We began with a 65-residue minibinder, three strands and a helix, set against an Activator of Hsp90 ATPase-like protein from Kribbella.

The target sequence: MSFEAIVRDYDLRCGVERAFNTYVGSHGTWWHPDYTPDAGTFQKLTIESGVGGQVVLSHQGLGDFVIGQVTVWEPSERLAYSTTLAQTPEYSSEISVTFTPTADGCHFHFEHGGWNEGNEKDREKFKDWGLILPRFVALAEAVGGS

The starting design: LRHYPRARVRINIFKTGKGVANRVIIDSDKGRKVTFLYWVDDDDREEGYRRMYKYIDKQVEELTQ

Modelled complex:
Amino acid sequence: MSFEAIVRDYDLRCGVERAFNTYVGSHGTWWHPDYTPDAGTFQKLTIESGVGGQVVLSHQGLGDFVIGQVTVWEPSERLAYSTTLAQTPEYSSEISVTFTPTADGCHFHFEHGGWNEGNEKDREKFKDWGLILPRFVALAEAVGGS
Amino acid sequence: LRHYPRARVRINIFKTGKGVANRVIIDSDKGRKVTFLYWVDDDDREEGYRRMYKYIDKQVEELTQ
């Protein structure tokens, strides 16, 4: 069914703490500018810590866009947040990421879900997580020096 | 064309190659404010904007109560 979450999995050569902190703290650094309203003015993308924290997209000269809200905040383990990027406020979706220790670092599990009859057509817009998420993985491993 | 006697609605339009990002700012006559992004797909513009204005109507109603 078209309501299933989009799932990606990666094994990282850094620990859970570094992976989590890189995902959140460097979100705008690893995010791909072409996946914003305007690549040429893309300035930053931030996640405010804690449940209820805002996800904010900033474009130079255009101001800030609140595009989501944190729903789960478990440092080094799990983060979840709503998102309206390329969508609308009444039909948002949800991103959930989980970090689990492994012998050589951690396992990164990514889900983009929250699909229903009202937004299932939007699911088809999100075919490029396989291009975006490797940027996060590369950054997390580079910062870790491993 | 929407008329909002108890609110000011401003819309900044940002066109992309895939659709239109609408930054909507609503200021009520009670000093309450909301700002949000509303995406409209290029291949569904008429329905997208109909849904956007329906949503704006709802937000204005809430902000002016």

The binder's first two strands brought Phe14, Thr16 and Ala21 against the target's loop residue Pro37, while Phe14 also reached target Leu62. Binder Arg23 and Leu37 rested on target Phe65.

The third strand followed another target loop, from Ala86 to Glu90, through Phe36, Tyr38 and Trp39. From the binder's helix, Tyr55 met target Pro89 and Glu90, and Arg51 met target Tyr91. Binder Asp41 formed a salt bridge with target Lys125, close to the like charge of target Asp122.

Every structure and outcome here was computed, and none was checked by experiment.

## Variant 1: strands one and three

Thr16Tyr + Trp39Tyr made the design far less likely to bind, by the model, and no reliable pose emerged. Thr16 had touched target Pro37, while Trp39 had covered target Ala86 and Gln87, hydrogen-bonding to Gln87 backbone to backbone. Tyrosine may have been too large at the first site or too small at the second; the pairing left that open.

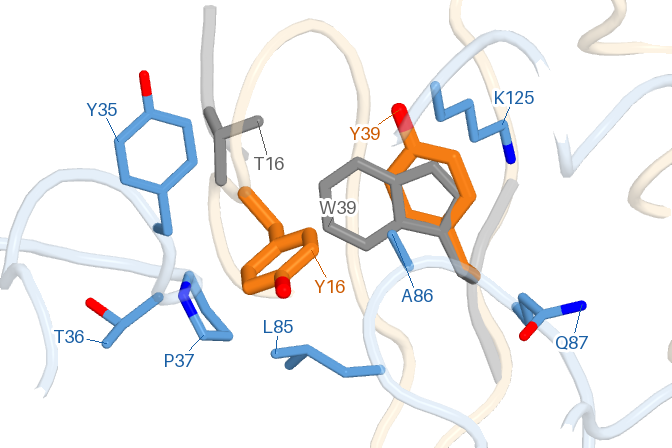
Thr16Tyr + Trp39Tyr laid onto the earlier pose near target Pro37, Ala86 and Gln87, with old side chains gray, new ones orange and target residues blue. These views use one predicted model apiece and draw its polar contacts as dashes; only those that persist from model to model count as bonds in the text.

## Variant 2: strand three and the helix

Leu37Ala + Arg51Phe was expected to hurt badly, and the model could not place the binder with confidence. Alanine removed most of the side chain that had met target Phe65, and phenylalanine replaced a flexible, charged neighbour of target Tyr91 with a rigid ring. Either could have been responsible. The starting design remained the current lead.

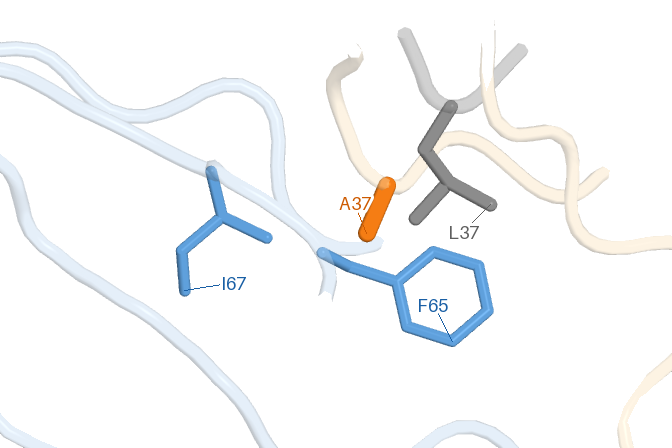
Leu37Ala beside target Phe65 and Ile67.

## Variant 3: positions 13 and 37

With Ile13Glu + Leu37Val, the modelled interaction got stronger. Position 13 had no lasting target contact before or after. Valine kept leucine's contact with target Phe65, and binder Thr35 now reached target Val66. Valine suits strands and may have let this one settle closer, though neither swap was tested alone. Both went forward into the current lead.

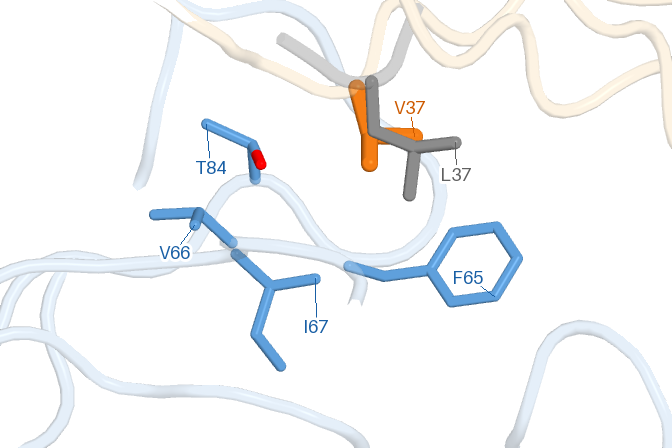
Leu37Val with target Phe65, Val66, Ile67 and Thr84.

## Variant 4: position 54

Lys54Arg left the predicted chance of binding about where it was. This swap exchanged one positive side chain for another on the helix, and neither engaged the target steadily. The current lead kept its lysine.

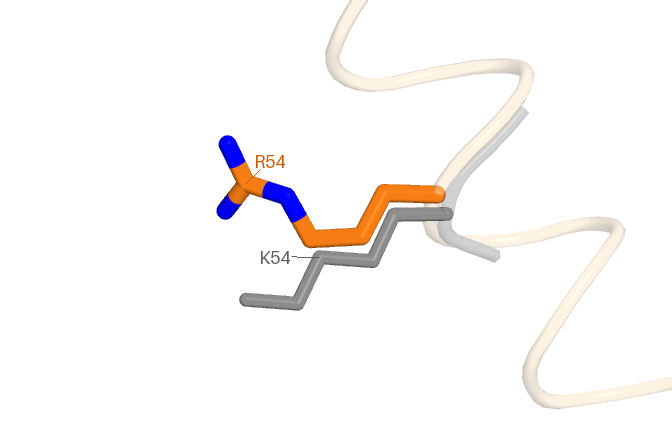
Lys54Arg, with no target residue near enough to draw.

## Variant 5: position 14

Phe14Asn weakened the modelled interaction sharply. In the current lead, the ring lay against target Leu62 and Phe65; asparagine instead met target Asp38 and hydrogen-bonded to the backbone of target Pro37.

Binder Arg23 lost its hydrogen bonds to the backbone of target Leu62 and Asp64, and Thr35 left target Val66. New contacts, including binder Ile25 with target Phe65, did not compensate. The polar amide may have favored a poorer seating, and it was not retained.

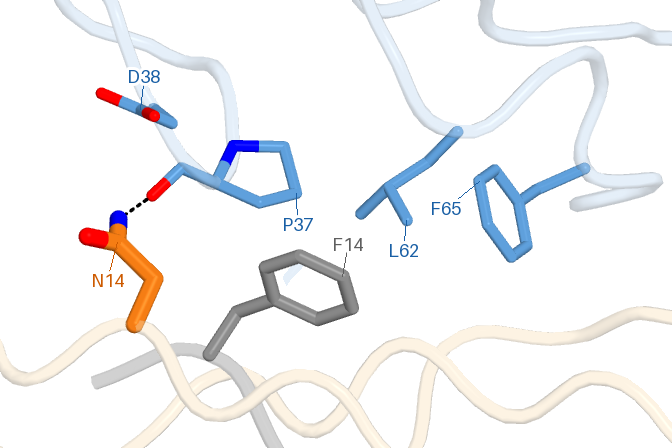
Phe14Asn among target Pro37, Asp38, Leu62 and Phe65.

## Variant 6: position 25

Ile25Ala was expected neither to help nor to hurt. At this point on the second strand, neither residue held a steady target contact, so trimming the side chain apparently cost the interface nothing. Isoleucine stayed in the current lead.

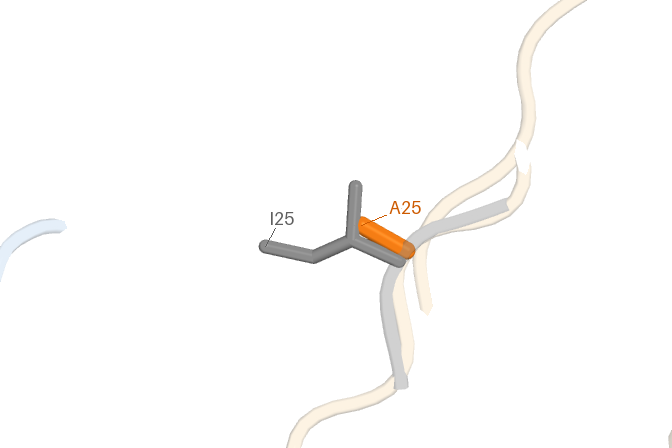
Ile25Ala, with no target residue within drawing range.

## Variant 7: positions 14 and 18

Phe14Ala + Lys18Asn made binding more likely, by the model. Alanine gave up the ring's contacts with target Leu62 and Phe65 and only grazed target Pro37. Position 18, in a loop, stayed clear of the target.

Binder Asn12 now met target Leu62, and Arg23 lay against target His59 and hydrogen-bonded to it. The Arg23 backbone-directed bonds and the contact between Thr35 and target Val66 were lost, just as with Phe14Asn, so those losses alone could not explain that earlier result. A small nonpolar residue perhaps allowed a better fit, although Lys18Asn may have contributed. The pair joined the current lead.

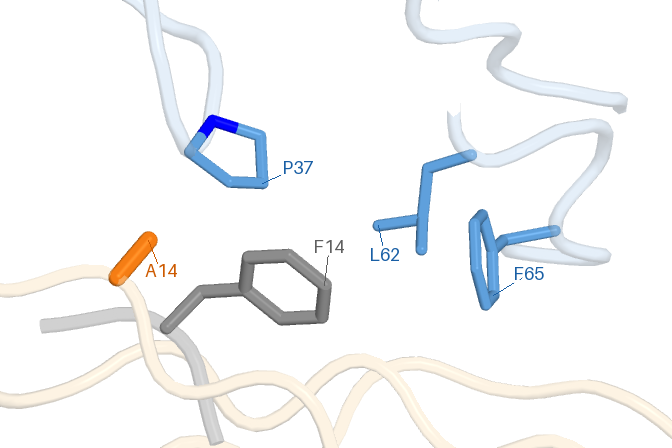
Phe14Ala near target Pro37, Leu62 and Phe65.

## Variant 8: positions 23 and 38

For Arg23Asp + Tyr38Phe, the modelled interaction got much weaker, with no dependable pose. Arg23 had spanned target His59, Leu62 and Phe65, a reach that short, negative aspartate lacks. Tyr38 had lain along target Thr88, Pro89 and Glu90, hydrogen-bonding to Glu90, and phenylalanine has no hydroxyl to offer. Both losses were plausible causes, and both swaps were dropped.

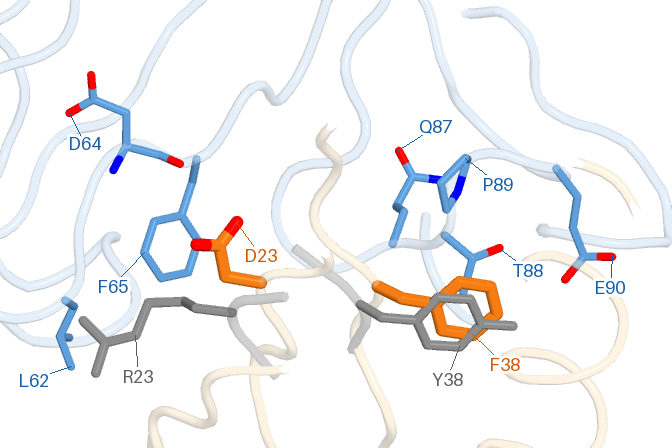
Arg23Asp + Tyr38Phe with target Leu62, Asp64, Phe65 and the loop from Gln87 to Glu90.

## Variant 9: position 12

Asn12Asp was expected to hurt a great deal. Asparagine had rested on target Leu62, which aspartate scarcely reached. Binder Arg23 lost its hydrogen bond to target His59, and Trp39 its backbone bond to target Gln87, despite a new salt bridge between Asp41 and target Lys121. Since the two side chains are similar in size, the negative charge beside a hydrophobic residue was the likely problem. The current lead was unchanged.

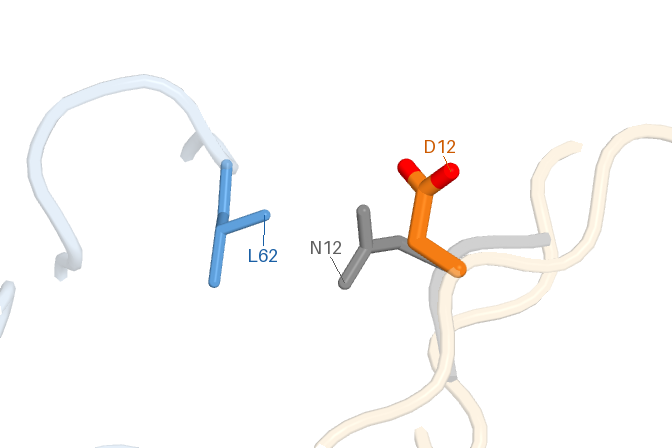
Asn12Asp next to target Leu62.

## Variant 10: positions 12 and 21

By the model, Asn12Asp + Ala21Leu was far less likely to bind than the current lead. The charge returned beside target Leu62, and a larger side chain replaced the methyl group touching target Pro37. This time no convincing pose remained. Aspartate had already been costly alone, so the pair said little about leucine.

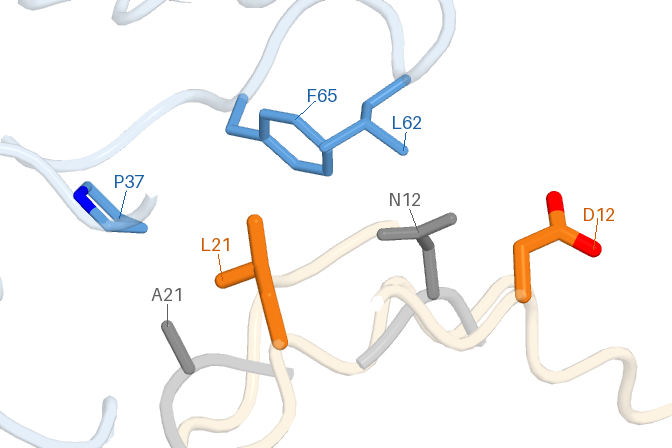
Asn12Asp + Ala21Leu near target Pro37, Leu62 and Phe65.

## Variant 11: positions 51 and 55

Arg51Asn + Tyr55Ala greatly weakened the modelled interaction and left the binder's placement uncertain. In the current lead, Arg51 only brushed target Glu90, whereas Tyr55 rested on target Pro89 and Glu90. Aromatic rings sit well against proline, making the lost tyrosine the more obvious suspect, but its effect was not isolated. Neither swap was kept.

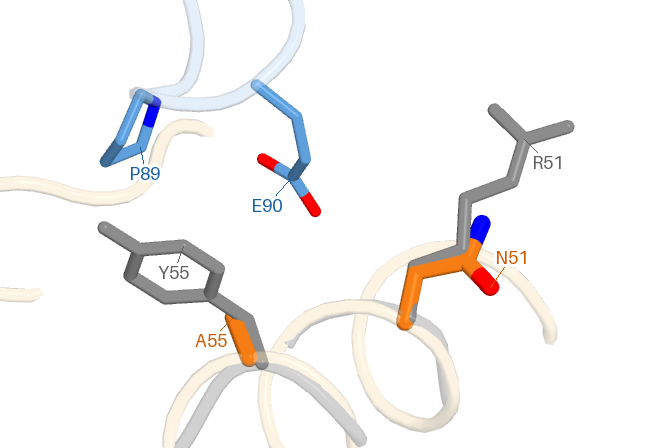
Arg51Asn + Tyr55Ala laid onto the earlier pose beside target Pro89 and Glu90.

## Variant 12: position 21

Ala21Leu on its own was expected to do serious harm, and it yielded no trustworthy pose. Alanine had fitted against target Pro37. Leucine is also nonpolar, so its extra bulk probably crowded that loop. The current lead kept alanine.

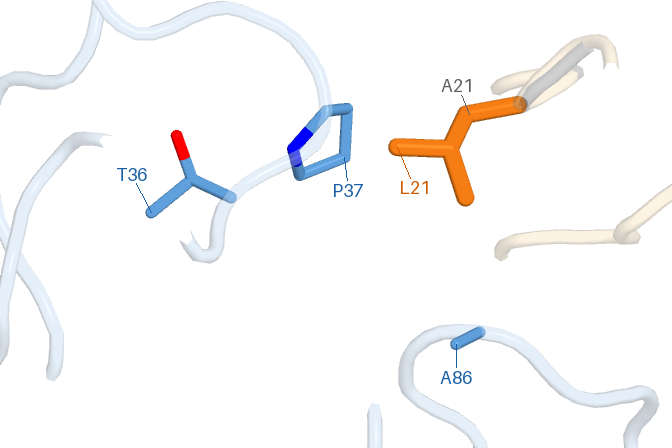
Ala21Leu laid onto the earlier pose near target Thr36, Pro37 and Ala86.

## Variant 13: the helix

Arg51Asn + Tyr55Arg made binding much less likely, by the model, again without a settled pose. Arginine at 55 might in principle have paired with target Glu90, but it lacked the ring that had covered target Pro89. Both variants at 55 also carried Arg51Asn, so that swap remained a possible cause. The helix stayed as it was.

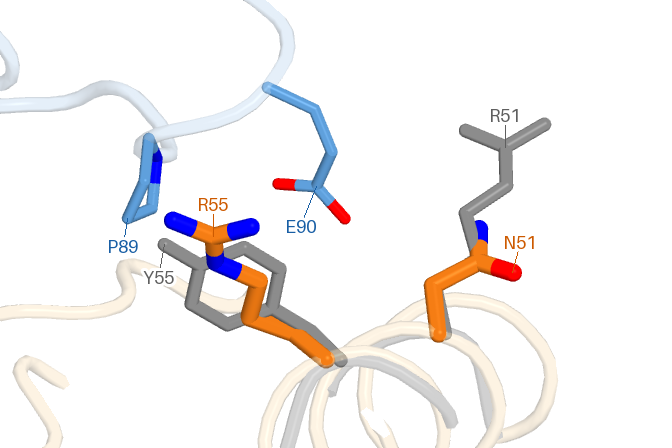
Arg51Asn + Tyr55Arg laid onto the earlier pose, facing target Pro89 and Glu90.

## Variant 14: strand two

With Ala21Lys, the modelled interaction became far weaker, and no pose was convincing. The positive charge brought no evident benefit, even with target Asp38 nearby. Lysine and leucine differ in chemistry but both exceed alanine in size, suggesting that space against target Pro37 was tight. Alanine again stayed.

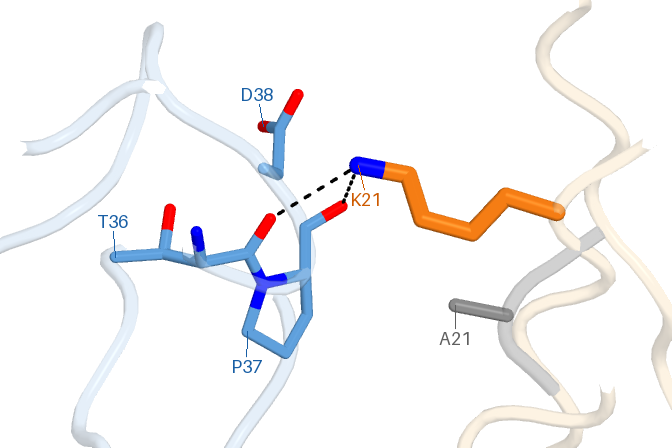
Ala21Lys beside target Thr36, Pro37 and Asp38.

## Variant 15: position 25

Ile25Ala, now made on the current lead carrying Ala14 and Asn18, was expected to help. Here Ile25 pressed on target Phe65, a contact absent when the swap was first tried. Alanine touched that ring only lightly, and binder Val37 lost its contact with it too. Lost contacts do not readily explain a gain, but the trimming may have relieved crowding. The same swap had given different results on different backgrounds, and this time it entered the current lead.

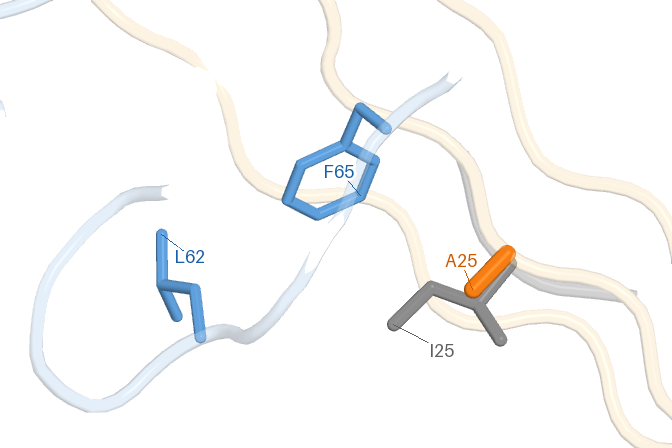
Ile25Ala near target Leu62 and Phe65.

## Variant 16: positions 12 and 25

Asn12Ser + Ala25Gly left the design much less likely to bind, by the model. Serine no longer reached target Leu62, nor glycine target Phe65. Binder Ala14 and Arg23 came away from target Pro37, and Arg23 stopped resting on target His59, though it gained a hydrogen bond to the backbone of target Asp64. Shortening both residues may have removed too much surface, and glycine can loosen a strand. The pair was discarded.

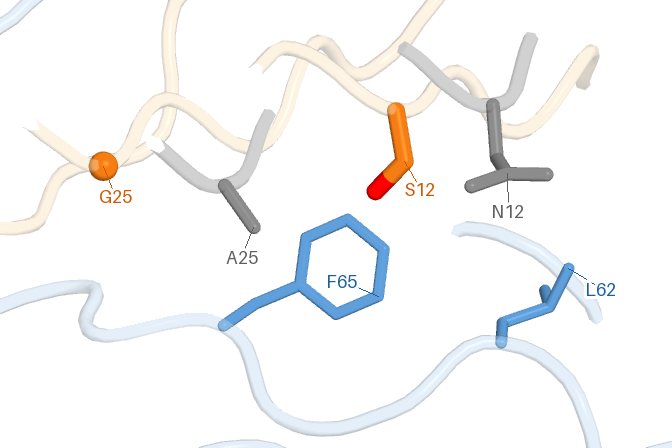
Asn12Ser + Ala25Gly with target Leu62 and Phe65.

## Variant 17: position 36

Phe36Leu was expected to hurt considerably. Phenylalanine had lain against target Pro89, which leucine only skimmed. Binder Trp39 gained contacts with target Pro37 and Leu85, but Arg23 no longer rested on target Pro37 or His59, and Thr35 lost its hydrogen bond to the backbone of target Val66. The flat ring probably helped position the whole sheet, and the current lead kept it.

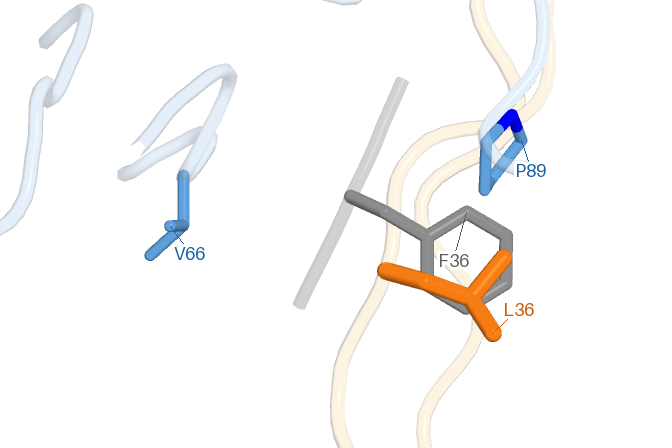
Phe36Leu near target Val66 and Pro89.

## The resulting design

The best design overall was variant 15, carrying Ile13Glu + Phe14Ala + Lys18Asn + Ile25Ala + Leu37Val. By the model, it was far more likely to bind than the starting design, and its interface was predicted with confidence.

Its sequence: LRHYPRARVRINEAKTGNGVANRVAIDSDKGRKVTFVYWVDDDDREEGYRRMYKYIDKQVEELTQ

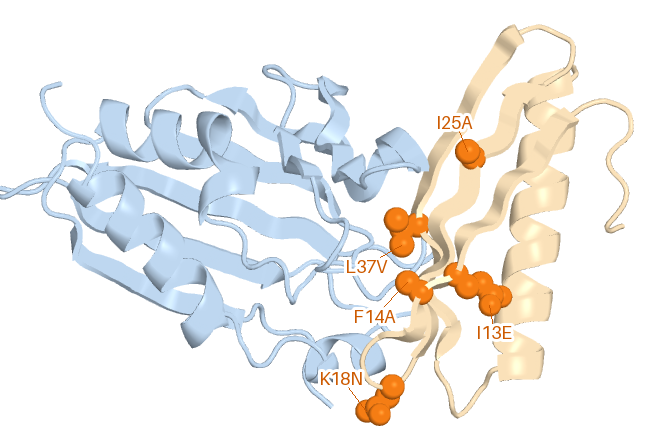
The whole final complex, with the target pale blue, the binder pale orange and side chains that differ from the start as orange spheres.

Along the target loop from Ala86 to Glu90, the predictions favored aromatic binder residues: Phe36 on Pro89, Tyr38 hydrogen-bonded to Glu90, Trp39 over Ala86 and Gln87, and Tyr55 on Pro89 and Glu90. Only Phe36 was tested alone.

Around target Pro37 and Phe65, they favored small residues, with alanine at binder positions 14, 21 and 25. Long Arg23 spanned that region and hydrogen-bonded to target His59, while neutral Asn12 met target Leu62. Binder Thr35 bonded to the backbone of target Val66, nonpolar Val37 rested on target Ile67, and Asp41 paired with target Lys125.

On the binder, the predictions argued against bulk at 21, negative charge at 12, asparagine at 14, leucine at 36, and shrinking 12 and 25 together to serine and glycine. They favored a close fit, with room left beside target Pro37 and Phe65 and rings kept against target Pro89.